The target is the UPF0735 ACT domain-containing protein FE782_04525 from Paenibacillaceae.

Target sequence: MGKQQSTPRGRYGALGTESKESRPAKPERPATLYVVRDDILPEALVKTLQVKDLLARGLAATVHEATEQVGLSRSAYYKYRDGIFPLSRFERERIVTISIDLEHRSGVLSRVLSMVAAYEGNVLTIHQTIPLQGVANVVLTVETGAEPEALTALVTAVRSADGVRKAVVIGQG

Starting binder sequence: DERRNRAVRRYVLRRARRFRRSSPRRRVLSLRVRLAPGSHQELFDSLAELPGPDFALDLEGKGDVFSLTLTRARRR

Backbone model:
Amino acid sequence: MGKQQSTPRGRYGALGTESKESRPAKPERPATLYVVRDDILPEALVKTLQVKDLLARGLAATVHEATEQVGLSRSAYYKYRDGIFPLSRFERERIVTISIDLEHRSGVLSRVLSMVAAYEGNVLTIHQTIPLQGVANVVLTVETGAEPEALTALVTAVRSADGVRKAVVIGQG
Amino acid sequence: DERRNRAVRRYVLRRARRFRRSSPRRRVLSLRVRLAPGSHQELFDSLAELPGPDFALDLEGKGDVFSLTLTRARRR
Repeated sequence: MGKQQSTPRGRYGALGTESKESRPAKPERPATLYVVRDDILPEALVKTLQVKDLLARGLAATVHEATEQVGLSRSAYYKYRDGIFPLSRFERERIVTISIDLEHRSGVLSRVLSMVAAYEGNVLTIHQTIPLQGVANVVLTVETGAEPEALTALVTAVRSADGVRKAVVIGQG
Repeated sequence: DERRNRAVRRYVLRRARRFRRSSPRRRVLSLRVRLAPGSHQELFDSLAELPGPDFALDLEGKGDVFSLTLTRARRR
């Protein structure tokens, strides 16, 4: 089996800084962007991302060398190069604020915190109100670089947990 | 080091427990301590279960600083 060098996804690499160029007279709207799982993409598009990764990491010195390693024609690479990007280029670590109404009893808040930890979120603040009629509101701020889909799954799981009455994302920074 | 962080965490928990048991006249405990970055999660877990039904809890772990405020409910 051919070994492909894996790209770290949890922490973005050399593409964390953006360079900007002046754009005089650009009346057209940008093309719509979509998020697509890589197992759905045509092989040529996946290979284009692999070539971009090799070049960015310096594991290939030229486009010719990189495309040859990956098994992609140079013409296909240039065709797709500027139209496909890893999702990590558009994500940065962000602060997510989650408001949770929970029953104030042993184990409920701790279970929520465990779910956030399993999501690999770093809890920065916890603000819990004085319980009223056995229910408290808790506002968490969580630092995370996780994908939007994973955040949605976390919030859904928290909302369904025993003792949780409500859970919503009220802010993202 | 980890030994120092553990001692600081124990100190915070002791202060919080003592405040919880203290006179109702004492309405607020506020603490600020230094811990290695990221080492405050265990405190969050421990303190999440500490307050009784008459307390508000505010915790913050940012960089090497951990802050705790416990506020006792006012009864009329």

All structures and binding effects described here are computed predictions that would need testing by experiment.

## Round 1: Position 57

The first mutation is L to W at position 57, in the binder's second strand, where L57 shares a backbone hydrogen bond with target Q128. Predicted affinity falls sharply. No reliable complex emerges, perhaps because the bulky indole disturbs the pairing of binder and target strands.

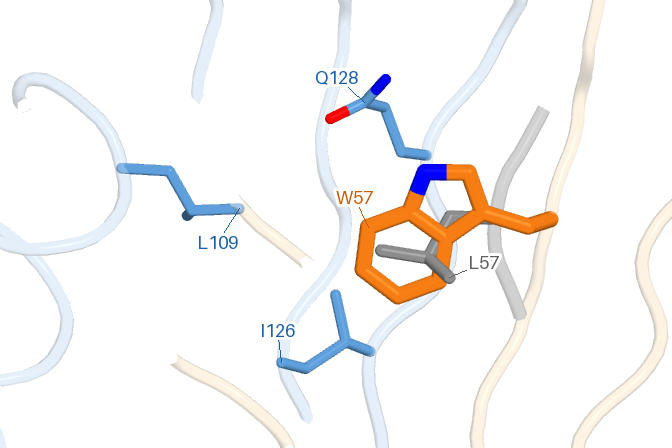
L to W at position 57, with the old side chain in gray, the new in orange, and target L109, I126 and Q128 in blue. Dashes in these pictures mark polar contacts in a single prediction; the description keeps to bonds found in a majority of the models.

## Round 2: Position 41

Q41, in the binder's second helix, hydrogen-bonds to the backbone of target V123. Mutating Q to Y at position 41 is predicted to diminish binding greatly. The binder's placement becomes uncertain; a rigid ring probably cannot reproduce the amide's bond.

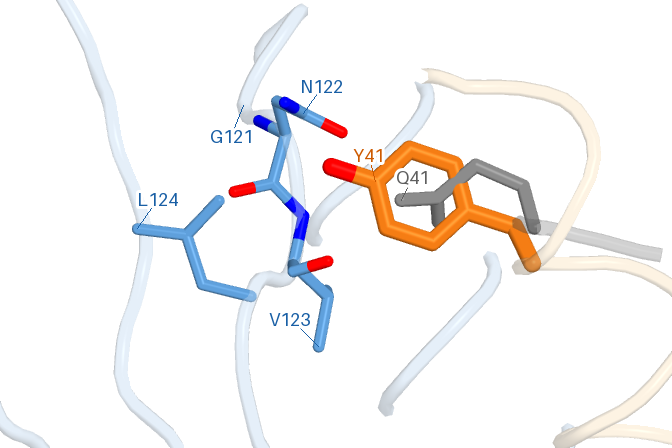
Q to Y at position 41, overlaid on the earlier pose beside target G121, N122, V123 and L124.

## Round 3: Position 41

The same link to target V123 is tested by Q to D at position 41. This variant is expected to be a much weaker binder. It has no dependable pose, plausibly because aspartate is shorter and cannot donate a hydrogen bond.

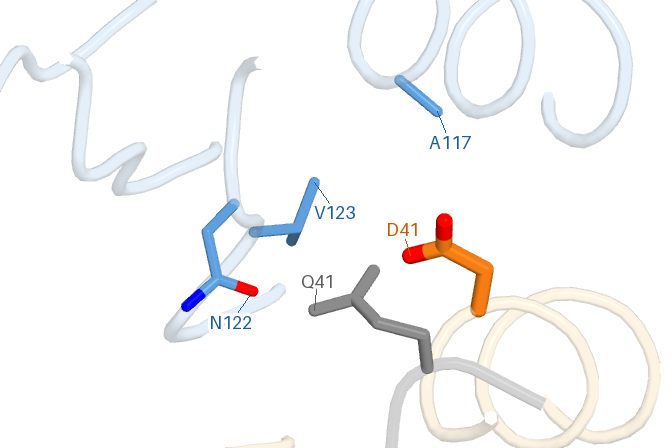
Q to D at position 41, with target A117, N122 and V123.

## Round 4: Position 51

Next comes P to L at position 51, a binder loop residue that only grazes target H104. Predicted affinity drops steeply. The pose is unresolved, and so slight a contact hardly explains the loss, which suggests that proline shapes the loop.

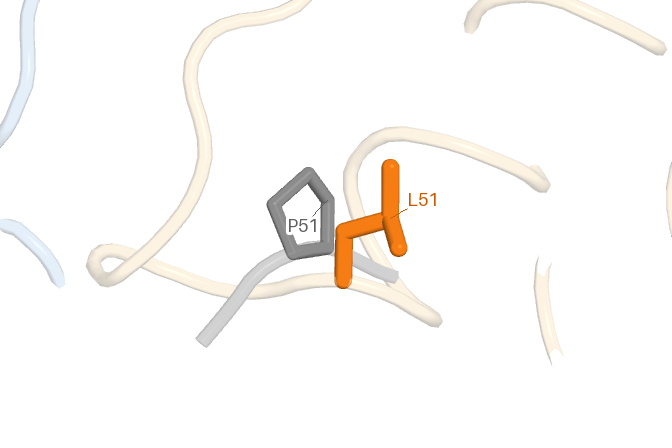
P to L at position 51, overlaid on the earlier pose, with no target residue close enough to draw.

## Round 5: Position 73

Binder loop residue A73 rests against target I130. Changing A to M at position 73 is predicted to diminish binding severely. No clear binding mode remains, possibly because the longer side chain lacks room.

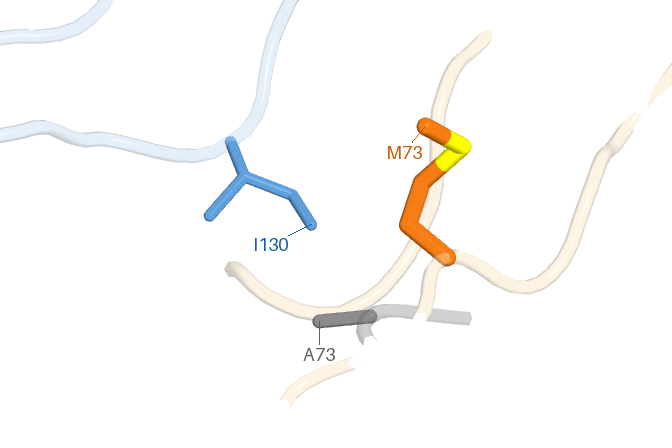
A to M at position 73, with target I130.

## Round 6: Position 40

H40, in the binder's second helix, has no consistent target contact. With H to N at position 40, predicted affinity falls a long way. The complex is uncertain, and the original contacts offer no explanation.

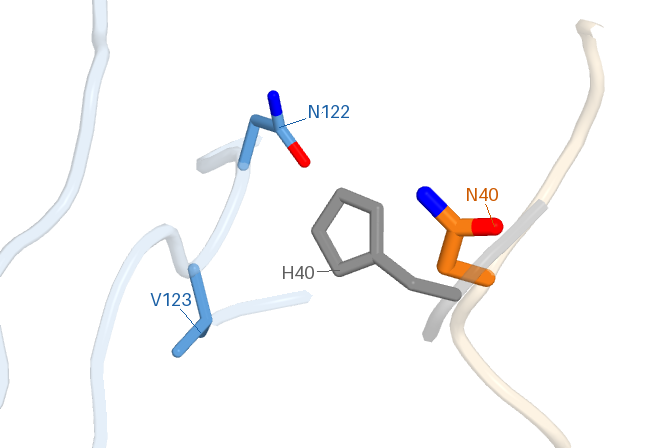
H to N at position 40, overlaid on the earlier pose near target N122 and V123.

## Round 7: Position 44

On the same helix, F44 lies against target V123, L124 and I126. Mutating F to R at position 44 is expected to give a far weaker binder. No trustworthy pose is found; burying a charge among these nonpolar residues is probably costly.

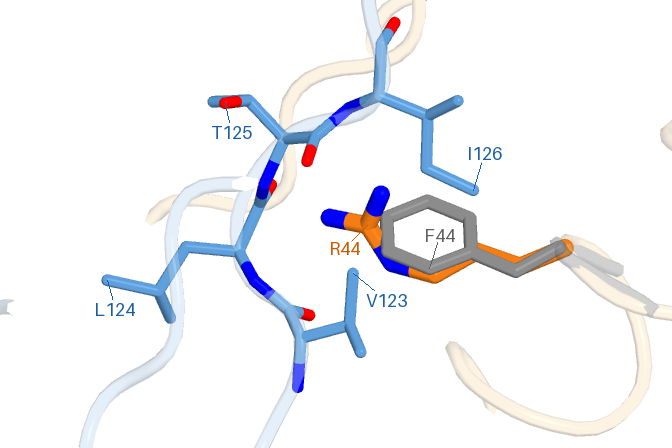
F to R at position 44, overlaid on the earlier pose along target V123 to I126.

## Round 8: Position 51

The mutation P to I at position 51 replaces the proline that brushes target H104. It is predicted to diminish binding greatly. As with leucine, the pose is unreliable, consistent with the loop needing proline's constrained backbone.

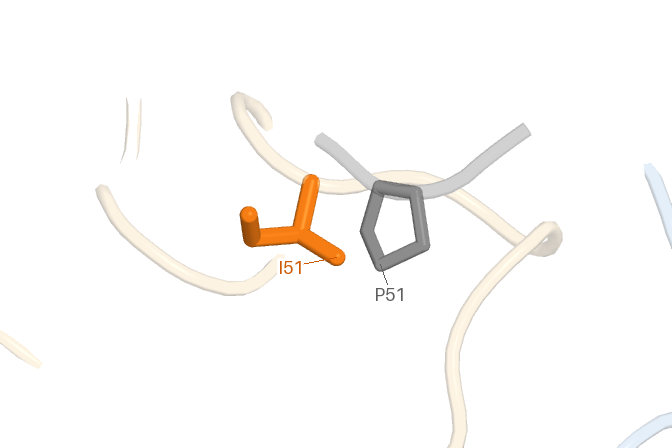
P to I at position 51, with no target residue near enough to show.

## Round 9: Position 52

Neighboring G52 also skims target H104. Changing G to M at position 52 is predicted to boost binding, and this variant replaces the starting sequence as the best design so far. M52 makes only glancing contact with target H104 and P131, while binder A56 loses contact with target T129. These contacts explain little, though replacing flexible glycine may steady the loop.

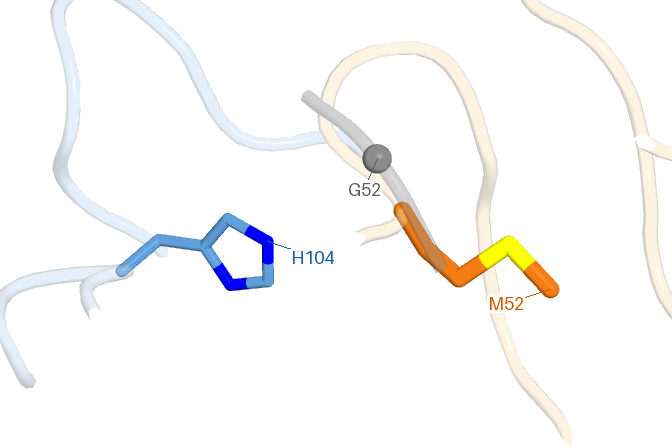
G to M at position 52, with target H104.

## Round 10: Positions 41 and 54

This round combines Q to N at position 41 with D to N at position 54. In the best design so far, Q41 hydrogen-bonds to target N122 and the V123 backbone, while loop residue D54 grazes target I130. Predicted affinity falls sharply. N41 loses both bonds and merely brushes target A117, whereas N54 keeps its faint contact. The shorter reach of N41 is a plausible cause, but the two effects cannot be separated.

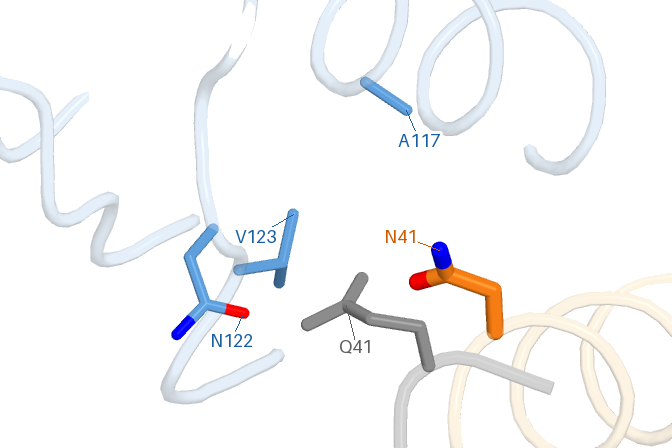
Q to N at position 41, with target A117, N122 and V123.

## Round 11: Position 44

Mutating F to T at position 44 removes the ring that meets target V123, L124 and I126. The result is expected to be a much weaker binder. Its placement is doubtful, and threonine is probably too small and polar to cover this patch.

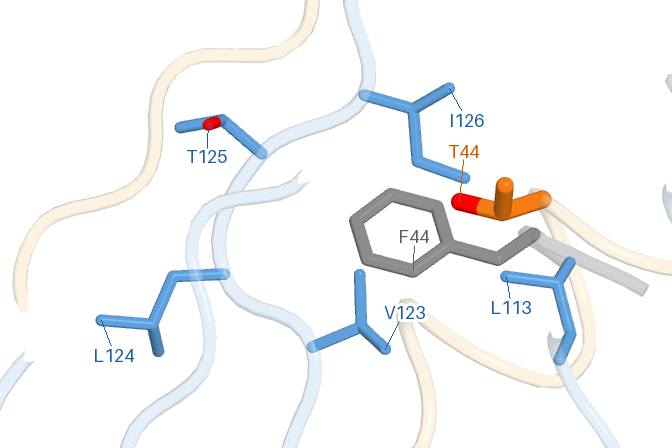
F to T at position 44, overlaid on the earlier pose with target L113 and V123 to I126.

## Round 12: Position 73

The mutation A to L at position 73 enlarges the residue touching target I130. Predicted affinity drops heavily. As with methionine, no convincing complex forms, again suggesting limited space.

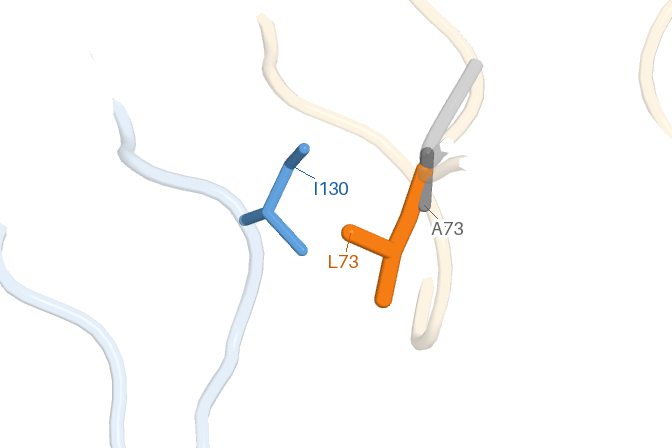
A to L at position 73, with target I130.

## Round 13: Position 73

The alanine against target I130 next becomes aromatic, through A to F at position 73. This is predicted to diminish binding severely. F73 still contacts I130, and binder Q41 gains packing with target V123, so the contacts do not account for the loss. All three replacements are larger than alanine, making size the likeliest problem.

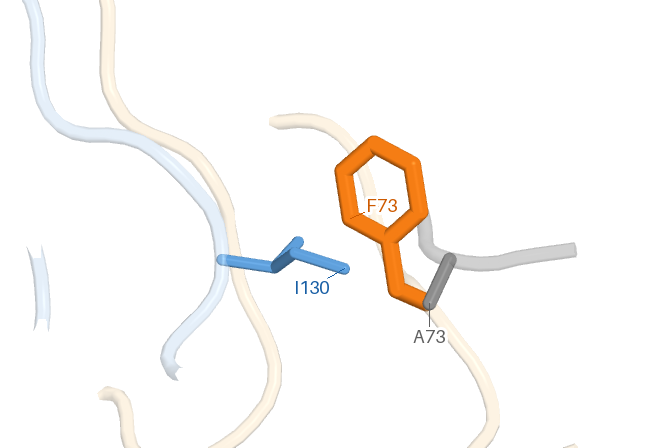
A to F at position 73, with target I130.

## Round 14: Positions 37 and 48

Two mutations alter the binder's second helix: P to K at position 37 and A to V at position 48. P37 has no lasting target contact, while A48 touches target L109. Predicted affinity rises, and both join M52 in the best design so far. K37 likewise has no steady partner, but V48 reaches L109, S110 and L113 on the target helix. Valine probably fills this space better, although position 37 may also contribute.

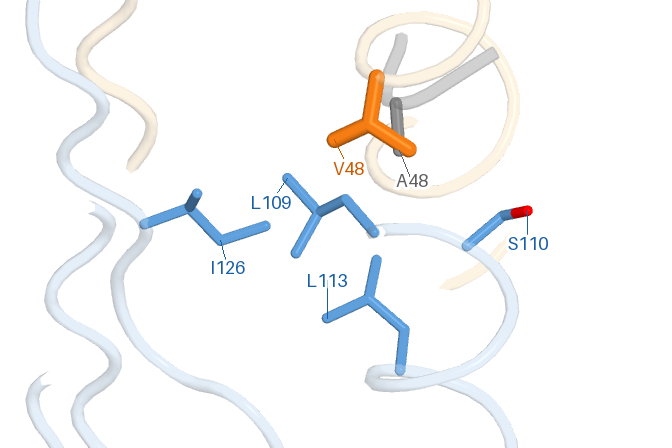
A to V at position 48, with target L109, S110, L113 and I126.

## Round 15: Position 45

Binder D45, one helical turn from V48, only brushes target L113. With D to H at position 45, the design is expected to be a stronger binder, and the mutation is kept. H45 settles against L113, which likely suits a ring better than a carboxylate.

Other shifts may matter too. Binder F55 gains a backbone hydrogen bond to target Q128, and binder Q41 trades its bond to target N122 for packing against N122 and V123. Binder E49 loses its bonds to target S106 and the G107 backbone.

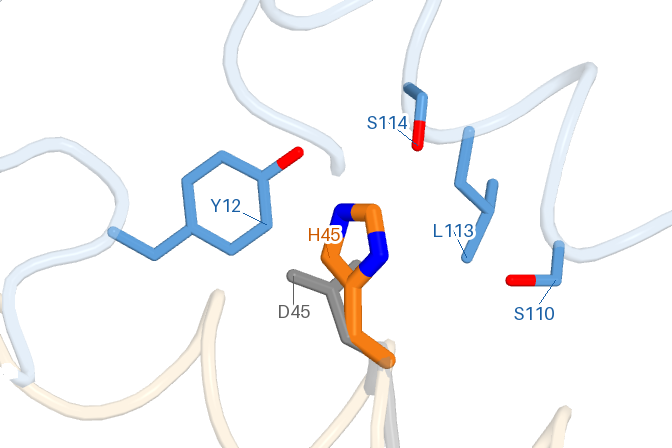
D to H at position 45, with the old binder overlaid on the new pose beside target Y12, S110, L113 and S114.

## Round 16: Position 58

D58, in the binder's second strand, both hydrogen-bonds to and lies against target H127. After D to S at position 58, predicted affinity falls steeply. S58 retains a hydrogen bond but loses the packing. Binder Q41 and E49 reverse their shifts of the previous round, and E49 also loses a bond to target S110. Aspartate's size and charge may both help it engage histidine.

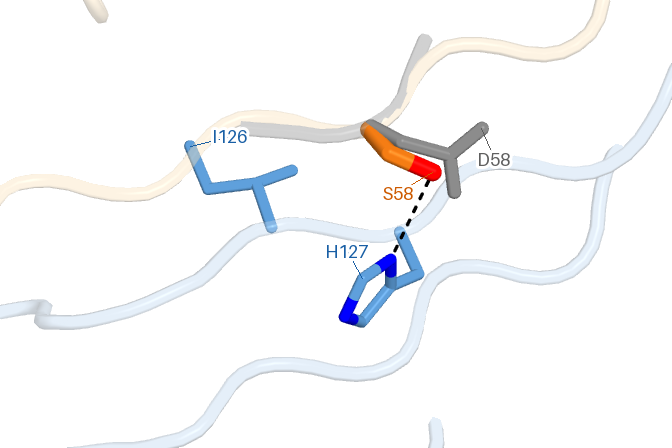
D to S at position 58, with target I126 and H127.

## Round 17: Position 44

The mutation F to L at position 44 swaps one hydrophobic residue for another beside target V123, L124 and I126. It is predicted to diminish binding greatly. L44 keeps V123 and I126 but loses L124, and binder Q41 loses its packing with V123. New contacts from binder H40, Q41 and E49 to target V123, N122 and S110, respectively, apparently do not compensate. Together with arginine and threonine, leucine suggests that this site needs the broad aromatic ring.

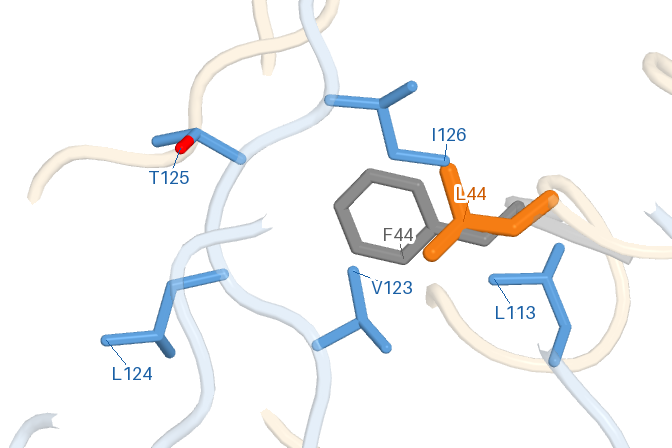
F to L at position 44, with target L113 and V123 to I126.

## What the predictions favor

The best design overall carries K37, H45, V48 and M52. Its interface is modelled with confidence, and it is expected to be a far stronger binder than the starting design.

Final binder sequence: DERRNRAVRRYVLRRARRFRRSSPRRRVLSLRVRLAKGSHQELFHSLVELPMPDFALDLEGKGDVFSLTLTRARRR

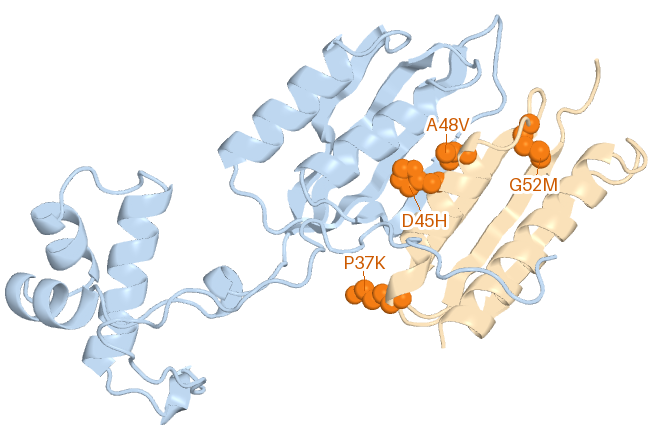
The final complex, with the target in pale blue, the binder in pale orange and the mutated side chains as orange spheres.

The predictions favor a binder that combines strand pairing with helix packing. Binder L57, L59 and G61 form backbone hydrogen bonds with target Q128, I126 and L124, while aspartate at binder position 58 engages target H127. On the binder helix, position 41 favors glutamine's long amide for reaching the target V123 backbone, and position 44 favors phenylalanine. Histidine at 45 and probably valine at 48 suit the surface around target L113, while binder E49 hydrogen-bonds to target S110.

In the binder's loops, the predictions prefer proline at 51, methionine over glycine at 52, and a small alanine at 73. They argue against tryptophan at 57, asparagine at 40, serine at 58, shorter or aromatic residues at 41, loss of the ring at 44, and added bulk at 73.